A loop glutamine stood out in the binding site on Prp, the ribosomal processing cysteine protease of Bacillota: the starting nanobody met it with CDR1, CDR3 and its framework at once. All structures and effects described here came from computational prediction, and none was measured.

Target sequence: MISVNVTFIDQKIQQIEISGHANFDRHGKDIVCAGVSAIVYGSINAIDQVKKNQIEFKIKEGYTFIKVKKDSSNLQLLLKMMLVQLQTLEETYGQFIKINQLMEV

Starting nanobody: QVQLQESGGGLVQAGGSLRLSCAASGTLDNILSTGWYRQAPGKEREFVAAILVLDSTVYADSVKGRFTISRDNAKNTVYLQMNSLKPEDTAVYYCAVGLVDDDDDELDLYWGQGTQVTVSS

Numbering runs sequentially along each chain, without an antibody scheme. The glutamine was target Q11, hydrogen-bonded by binder S33, G35 and Y37. CDR2 covered a largely hydrophobic surface that included target F8, I13, L83 and V84, while CDR3 reached target K12, K51, S72 and S73. Each variant was built on the baseline, the best design up to that point, and compared with it.

According to the prediction, L32I/L109I made the binder much worse at holding the target. Binder L32 in CDR1 had grazed target Q76 and K80, and L109 in CDR3 had rested on target Q11. Isoleucine branches closer to the backbone than leucine, which can matter in a tight space, but the variant could not be placed reliably and neither change could be blamed alone.

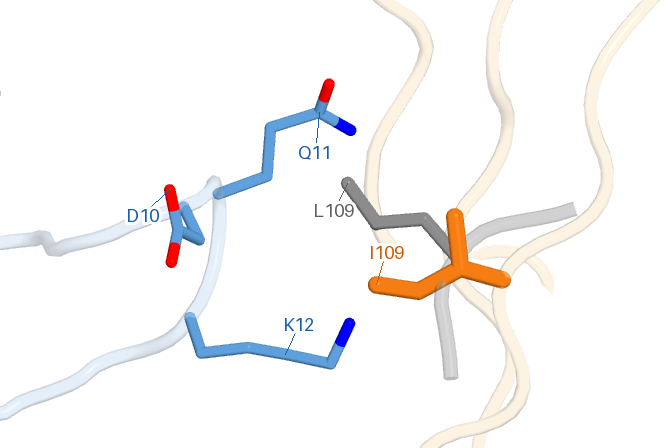
L109I laid onto the baseline pose near target D10, Q11 and K12, with the old side chain gray, the new one orange and target residues blue. Here and below, any dashes link polar atoms that lie close in one sampled model; a bond that most other predictions lack is treated as absent in the text.

A50Q/L54D was predicted to be strongly unfavorable for binding. Binder A50 had only brushed target Q11, whereas L54 in CDR2 had nestled against target L83, V84, Q87, I99 and Q101. No dependable pose emerged. A carboxylate on that mostly nonpolar patch would be costly to bury, though the larger side chain at 50 may also have contributed.

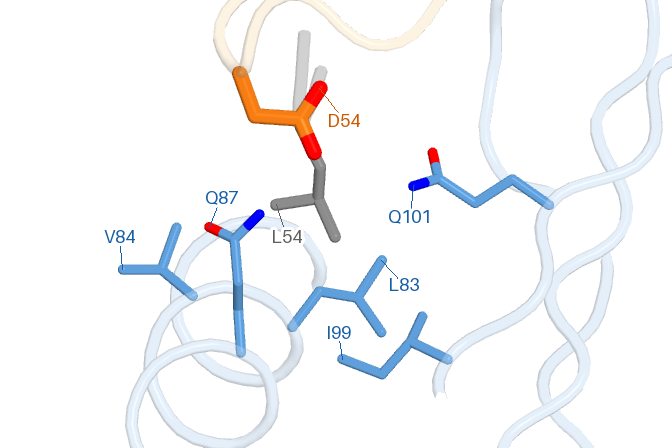
L54D laid onto the baseline pose beside target L83, V84, Q87, I99 and Q101.

D108W was likely a major setback. The CDR3 aspartate had made only glancing contact with target K12, and with tryptophan the binder's position became uncertain. So slight a contact did not explain the loss; the bulky ring or the missing charge may have upset the loop.

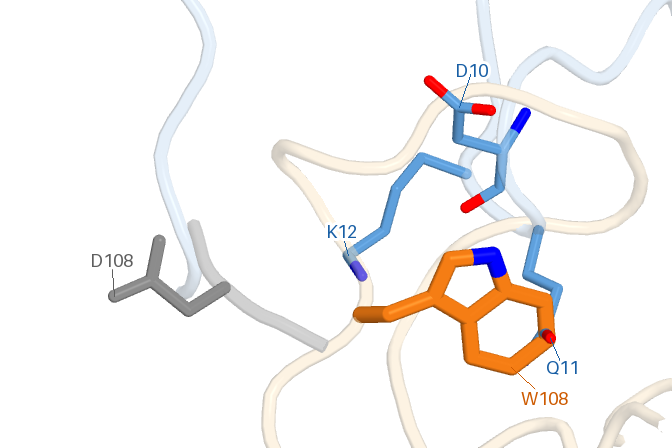
D108W laid onto the baseline pose near target D10, Q11 and K12.

G35S/V100L was expected to weaken binding sharply. Binder G35 had hydrogen-bonded to target Q11 through its backbone, and V100 had leaned on target S73. Both changes added bulk where the chains already met, so crowding was plausible, but there was no trustworthy pose to show where.

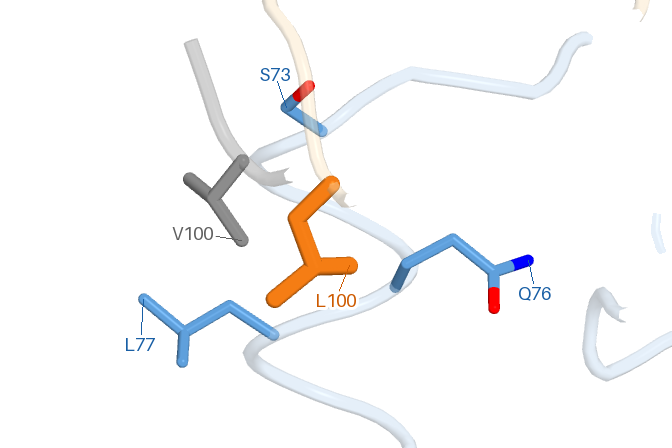
V100L with target S73, Q76 and L77.

In predicted binding, the V58D variant was impaired. The CDR2 valine had lain against M103 on a target strand, and the aspartate variant had no well-defined placement. A charged group was presumably a poor partner for the nonpolar methionine side chain.

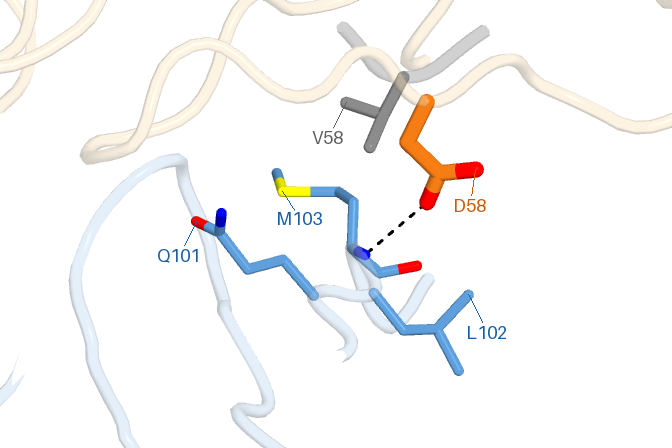
V58D with target Q101, L102 and M103.

With L109V, the binder likely ranked alongside the baseline, which was kept. Valine pressed on target Q11 as leucine had. Binder S33 also came to rest on Q11, while binder V53 and V58 lost their contacts with target I13 and M103, respectively. A smaller aliphatic residue apparently sufficed at 109, so branching near the backbone was not in itself an obstacle there.

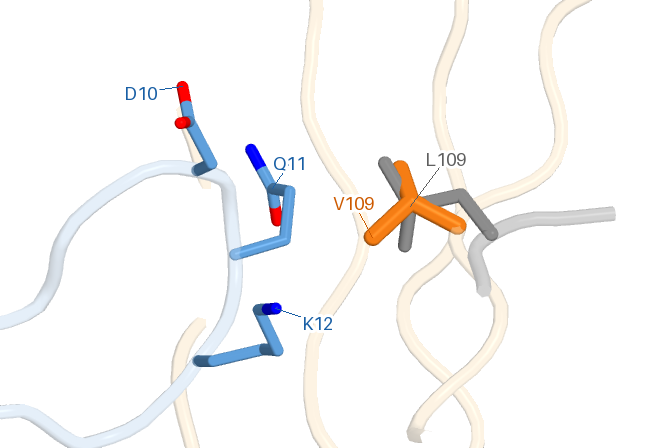
L109V with target D10, Q11 and K12.

The prediction was that L109W left the binder far less able to hold the target. Where leucine had fitted against target Q11, tryptophan yielded no credible arrangement of the two chains. Taken with the valine result, this suggested that the space tolerated a smaller side chain but could not take a large ring.

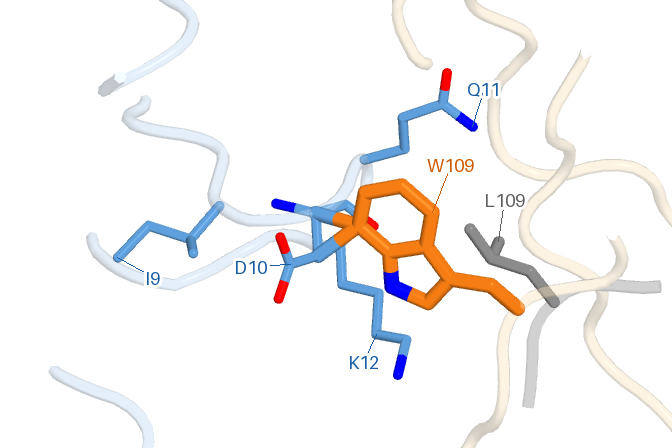
L109W laid out beside target I9, D10, Q11 and K12.

D104N was computed to be neutral for binding and was not carried forward. The CDR3 aspartate had skimmed target S72 and S73, while the asparagine lay against target N74 and hydrogen-bonded to it. Such a bond may do little more than replace one to water, which would explain why the new contact brought no clear gain.

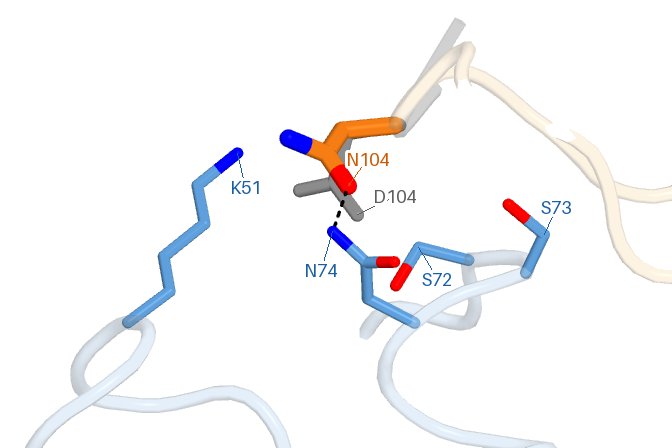
D104N with target K51, S72, S73 and N74.

L107P was likely an improvement, and it became the baseline. The CDR3 leucine had packed against target K12 and S72, yet the proline hardly reached K12, so direct contact did not account for the gain. Proline restricts the backbone and may have held this long loop in a useful shape.

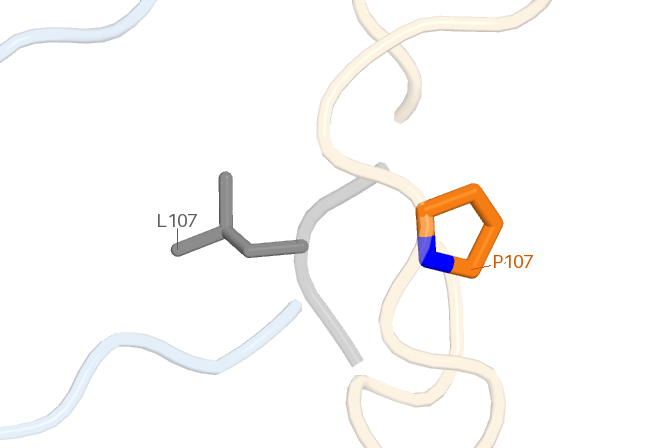
L107P with the old binder laid onto the new pose and no target residue close enough to be drawn.

L52P was expected to weaken binding severely. Binder L52 in CDR2 had sat on the ring of target F8, and the proline variant could not be positioned with any certainty. The change both shortened a hydrophobic side chain and removed a backbone NH, so it may have cost the F8 contact and distorted CDR2 as well.

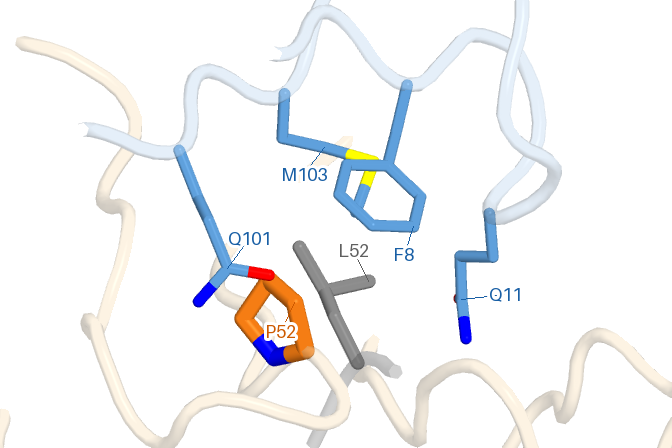
L52P with target F8, Q11, Q101 and M103.

Binding-wise, the L54F variant was greatly improved in the prediction and took over as the baseline. In the preceding baseline, leucine had touched L83 and V84 on a target helix; phenylalanine held both and extended to Q87. Binder L32 gained contacts with target I13 and K80, and binder L52 with target Q101. In exchange, binder V53 left target K80, and binder D101 lost its backbone hydrogen bond to target S73. The broad, flat ring probably covered the nonpolar helix face more fully and helped seat the neighboring residues.

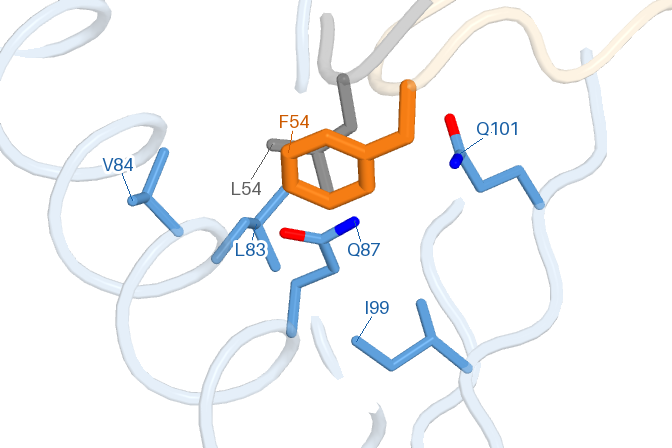
L54F with target L83, V84, Q87, I99 and Q101.

With G98L/D103G, the binder likely ranked far below the baseline. In CDR3, G98 had scarcely met target Q11, whereas leucine pushed against Q11 and K12; position 103 had no steady contact in either form. The pose shifted, bringing binder L32, A50 and L52 onto target S73, Q11 and K80, respectively. L32 left target I13 and K80, and binder S33 lost a backbone hydrogen bond to Q11. The leucine may have wedged the chains out of register, although the glycine could also have loosened the loop.

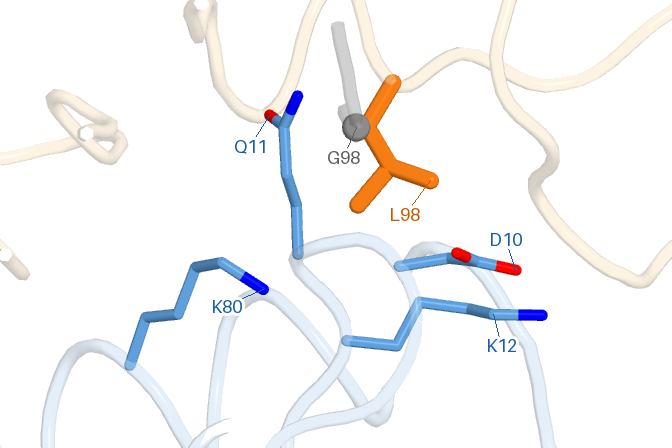
G98L with target D10, Q11, K12 and K80.

By the prediction, V97P made the binder much poorer at holding the target. The valine, at the base of CDR3, had been in only marginal contact with target Q11, and no convincing pose was found with proline. The cause was more likely structural, since proline could disrupt the strand that supports the loop next to Q11.

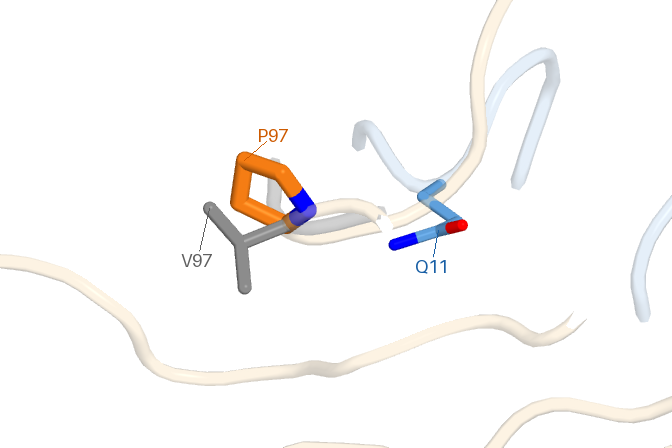
V97P laid onto the baseline pose near target Q11.

L32D was modelled as highly unfavorable for binding. The leucine had spanned target I13 and K80, while aspartate kept only K80 and formed no salt bridge with it. Binder S33 lost its hydrogen bonds involving the backbone of either itself or target Q11, and binder V100 left target Q76, although binder L52 gained a contact with Q11. Position 32 seemed to need a well-fitting nonpolar side chain more than a charge opposite the lysine.

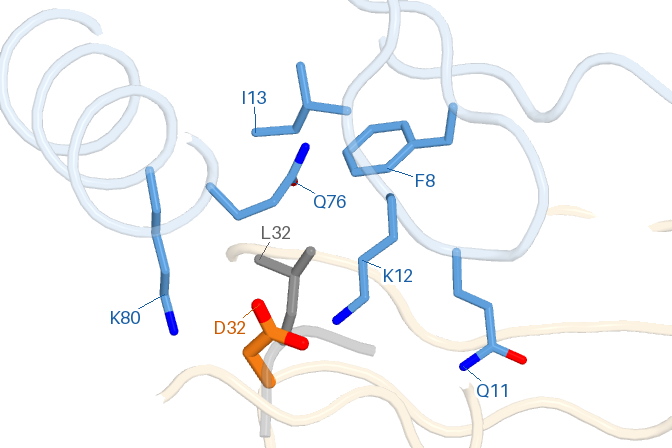
L32D with target F8, Q11, K12, I13, Q76 and K80.

G98A/D101G was likely a step forward and was adopted as the baseline. Alanine settled on target Q11, which glycine had only grazed. At 101, a faint touch on target S73 became a hydrogen bond between the two backbones, and binder D102 and D103 also gained backbone hydrogen bonds to S73. These gains came at the cost of binder D102's salt bridge with target K12, binder L32's contact with target I13 and binder V58's with target L102. A methyl group may have suited the gap by Q11, and glycine may have let CDR3 curl around S73, but the two effects were not separated.

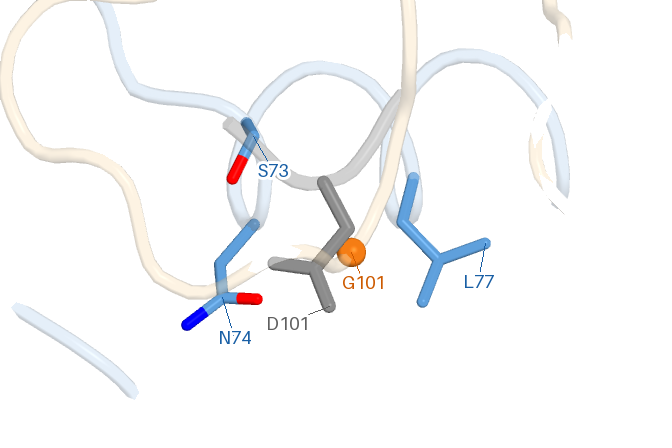
D101G with target S73, N74 and L77.

F54W was expected to weaken binding. Tryptophan retained phenylalanine's contacts with target L83, V84 and Q87 and added I99, so the contacts alone did not explain the decline. The larger ring may have fitted less comfortably, making phenylalanine the best-sized side chain tried here.

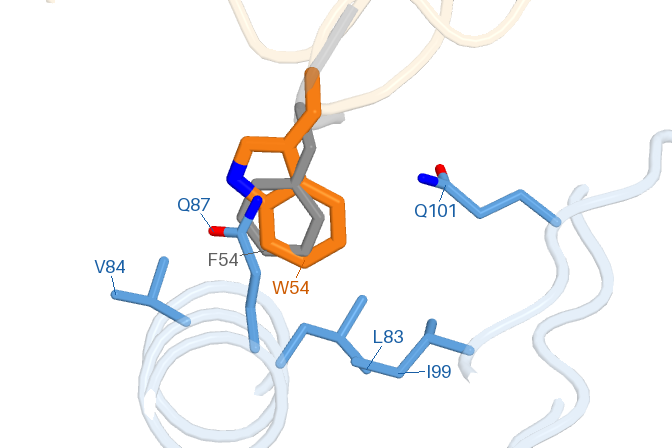
F54W with target L83, V84, Q87, I99 and Q101.

In computed binding, the L32F/D102S variant was badly impaired. Phenylalanine kept leucine's contact with target K80 and also reached target F8 and I13. Serine preserved the backbone hydrogen bond from position 102 to target S73, but binder D103 lost its own. Crowding by the ring or a disturbed CDR3 could have been responsible, and the extra hydrophobic contact evidently did not compensate.

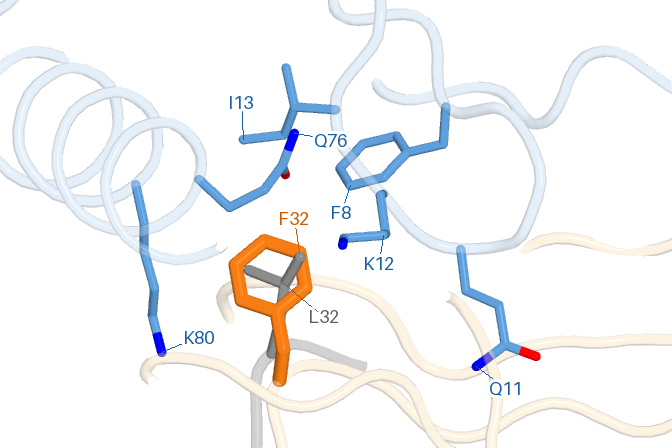
L32F with target F8, Q11, K12, I13, Q76 and K80.

With D103N, the binder was predicted to rank level with the baseline, which stayed in place. Asparagine kept the aspartate's backbone hydrogen bond to target S73 and added bonds between its main chain and those of target S73 and N74. Because these interactions relied on the backbone, the side chain's charge probably mattered little.

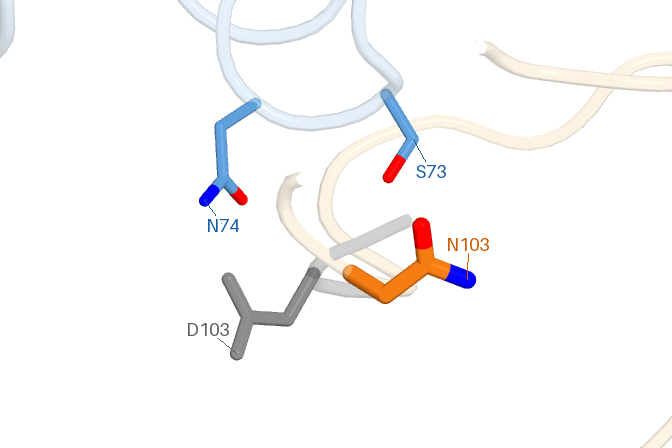
D103N with target S73 and N74.

The best design overall carried L54F/G98A/D101G/L107P. Its interface was modelled with confidence, and it was predicted to bind far better than the starting nanobody.

Final sequence: QVQLQESGGGLVQAGGSLRLSCAASGTLDNILSTGWYRQAPGKEREFVAAILVFDSTVYADSVKGRFTISRDNAKNTVYLQMNSLKPEDTAVYYCAVALVGDDDDEPDLYWGQGTQVTVSS

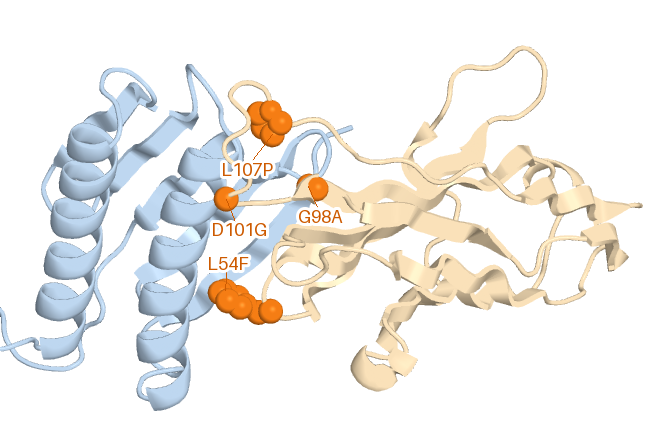
The whole final complex, with the target pale blue, the binder pale orange and side chains that differ from the start shown as orange spheres.

The predictions favored a binder that enclosed target Q11 closely, with hydrogen bonds from S33, G35, Y37 and the backbone of A96, a small residue at 98, and leucine or valine at 109. On the target's hydrophobic surface they favored phenylalanine at binder 54 against L83, V84 and Q87, leucine at 52 and valine at 53 on F8, valine at 58 on M103, and leucine at 32 beside K80. At target S73 they favored backbone hydrogen bonds from binder 101 to 103, in a CDR3 with glycine at 101 and proline at 107.

They disfavored aspartate at the binder's nonpolar contacts (32, 58 and probably 54), tryptophan at 54, 108 or 109, and proline at 52 or 97. Added bulk near target Q11 was generally risky, and extra contacts without a good fit did not improve predicted binding.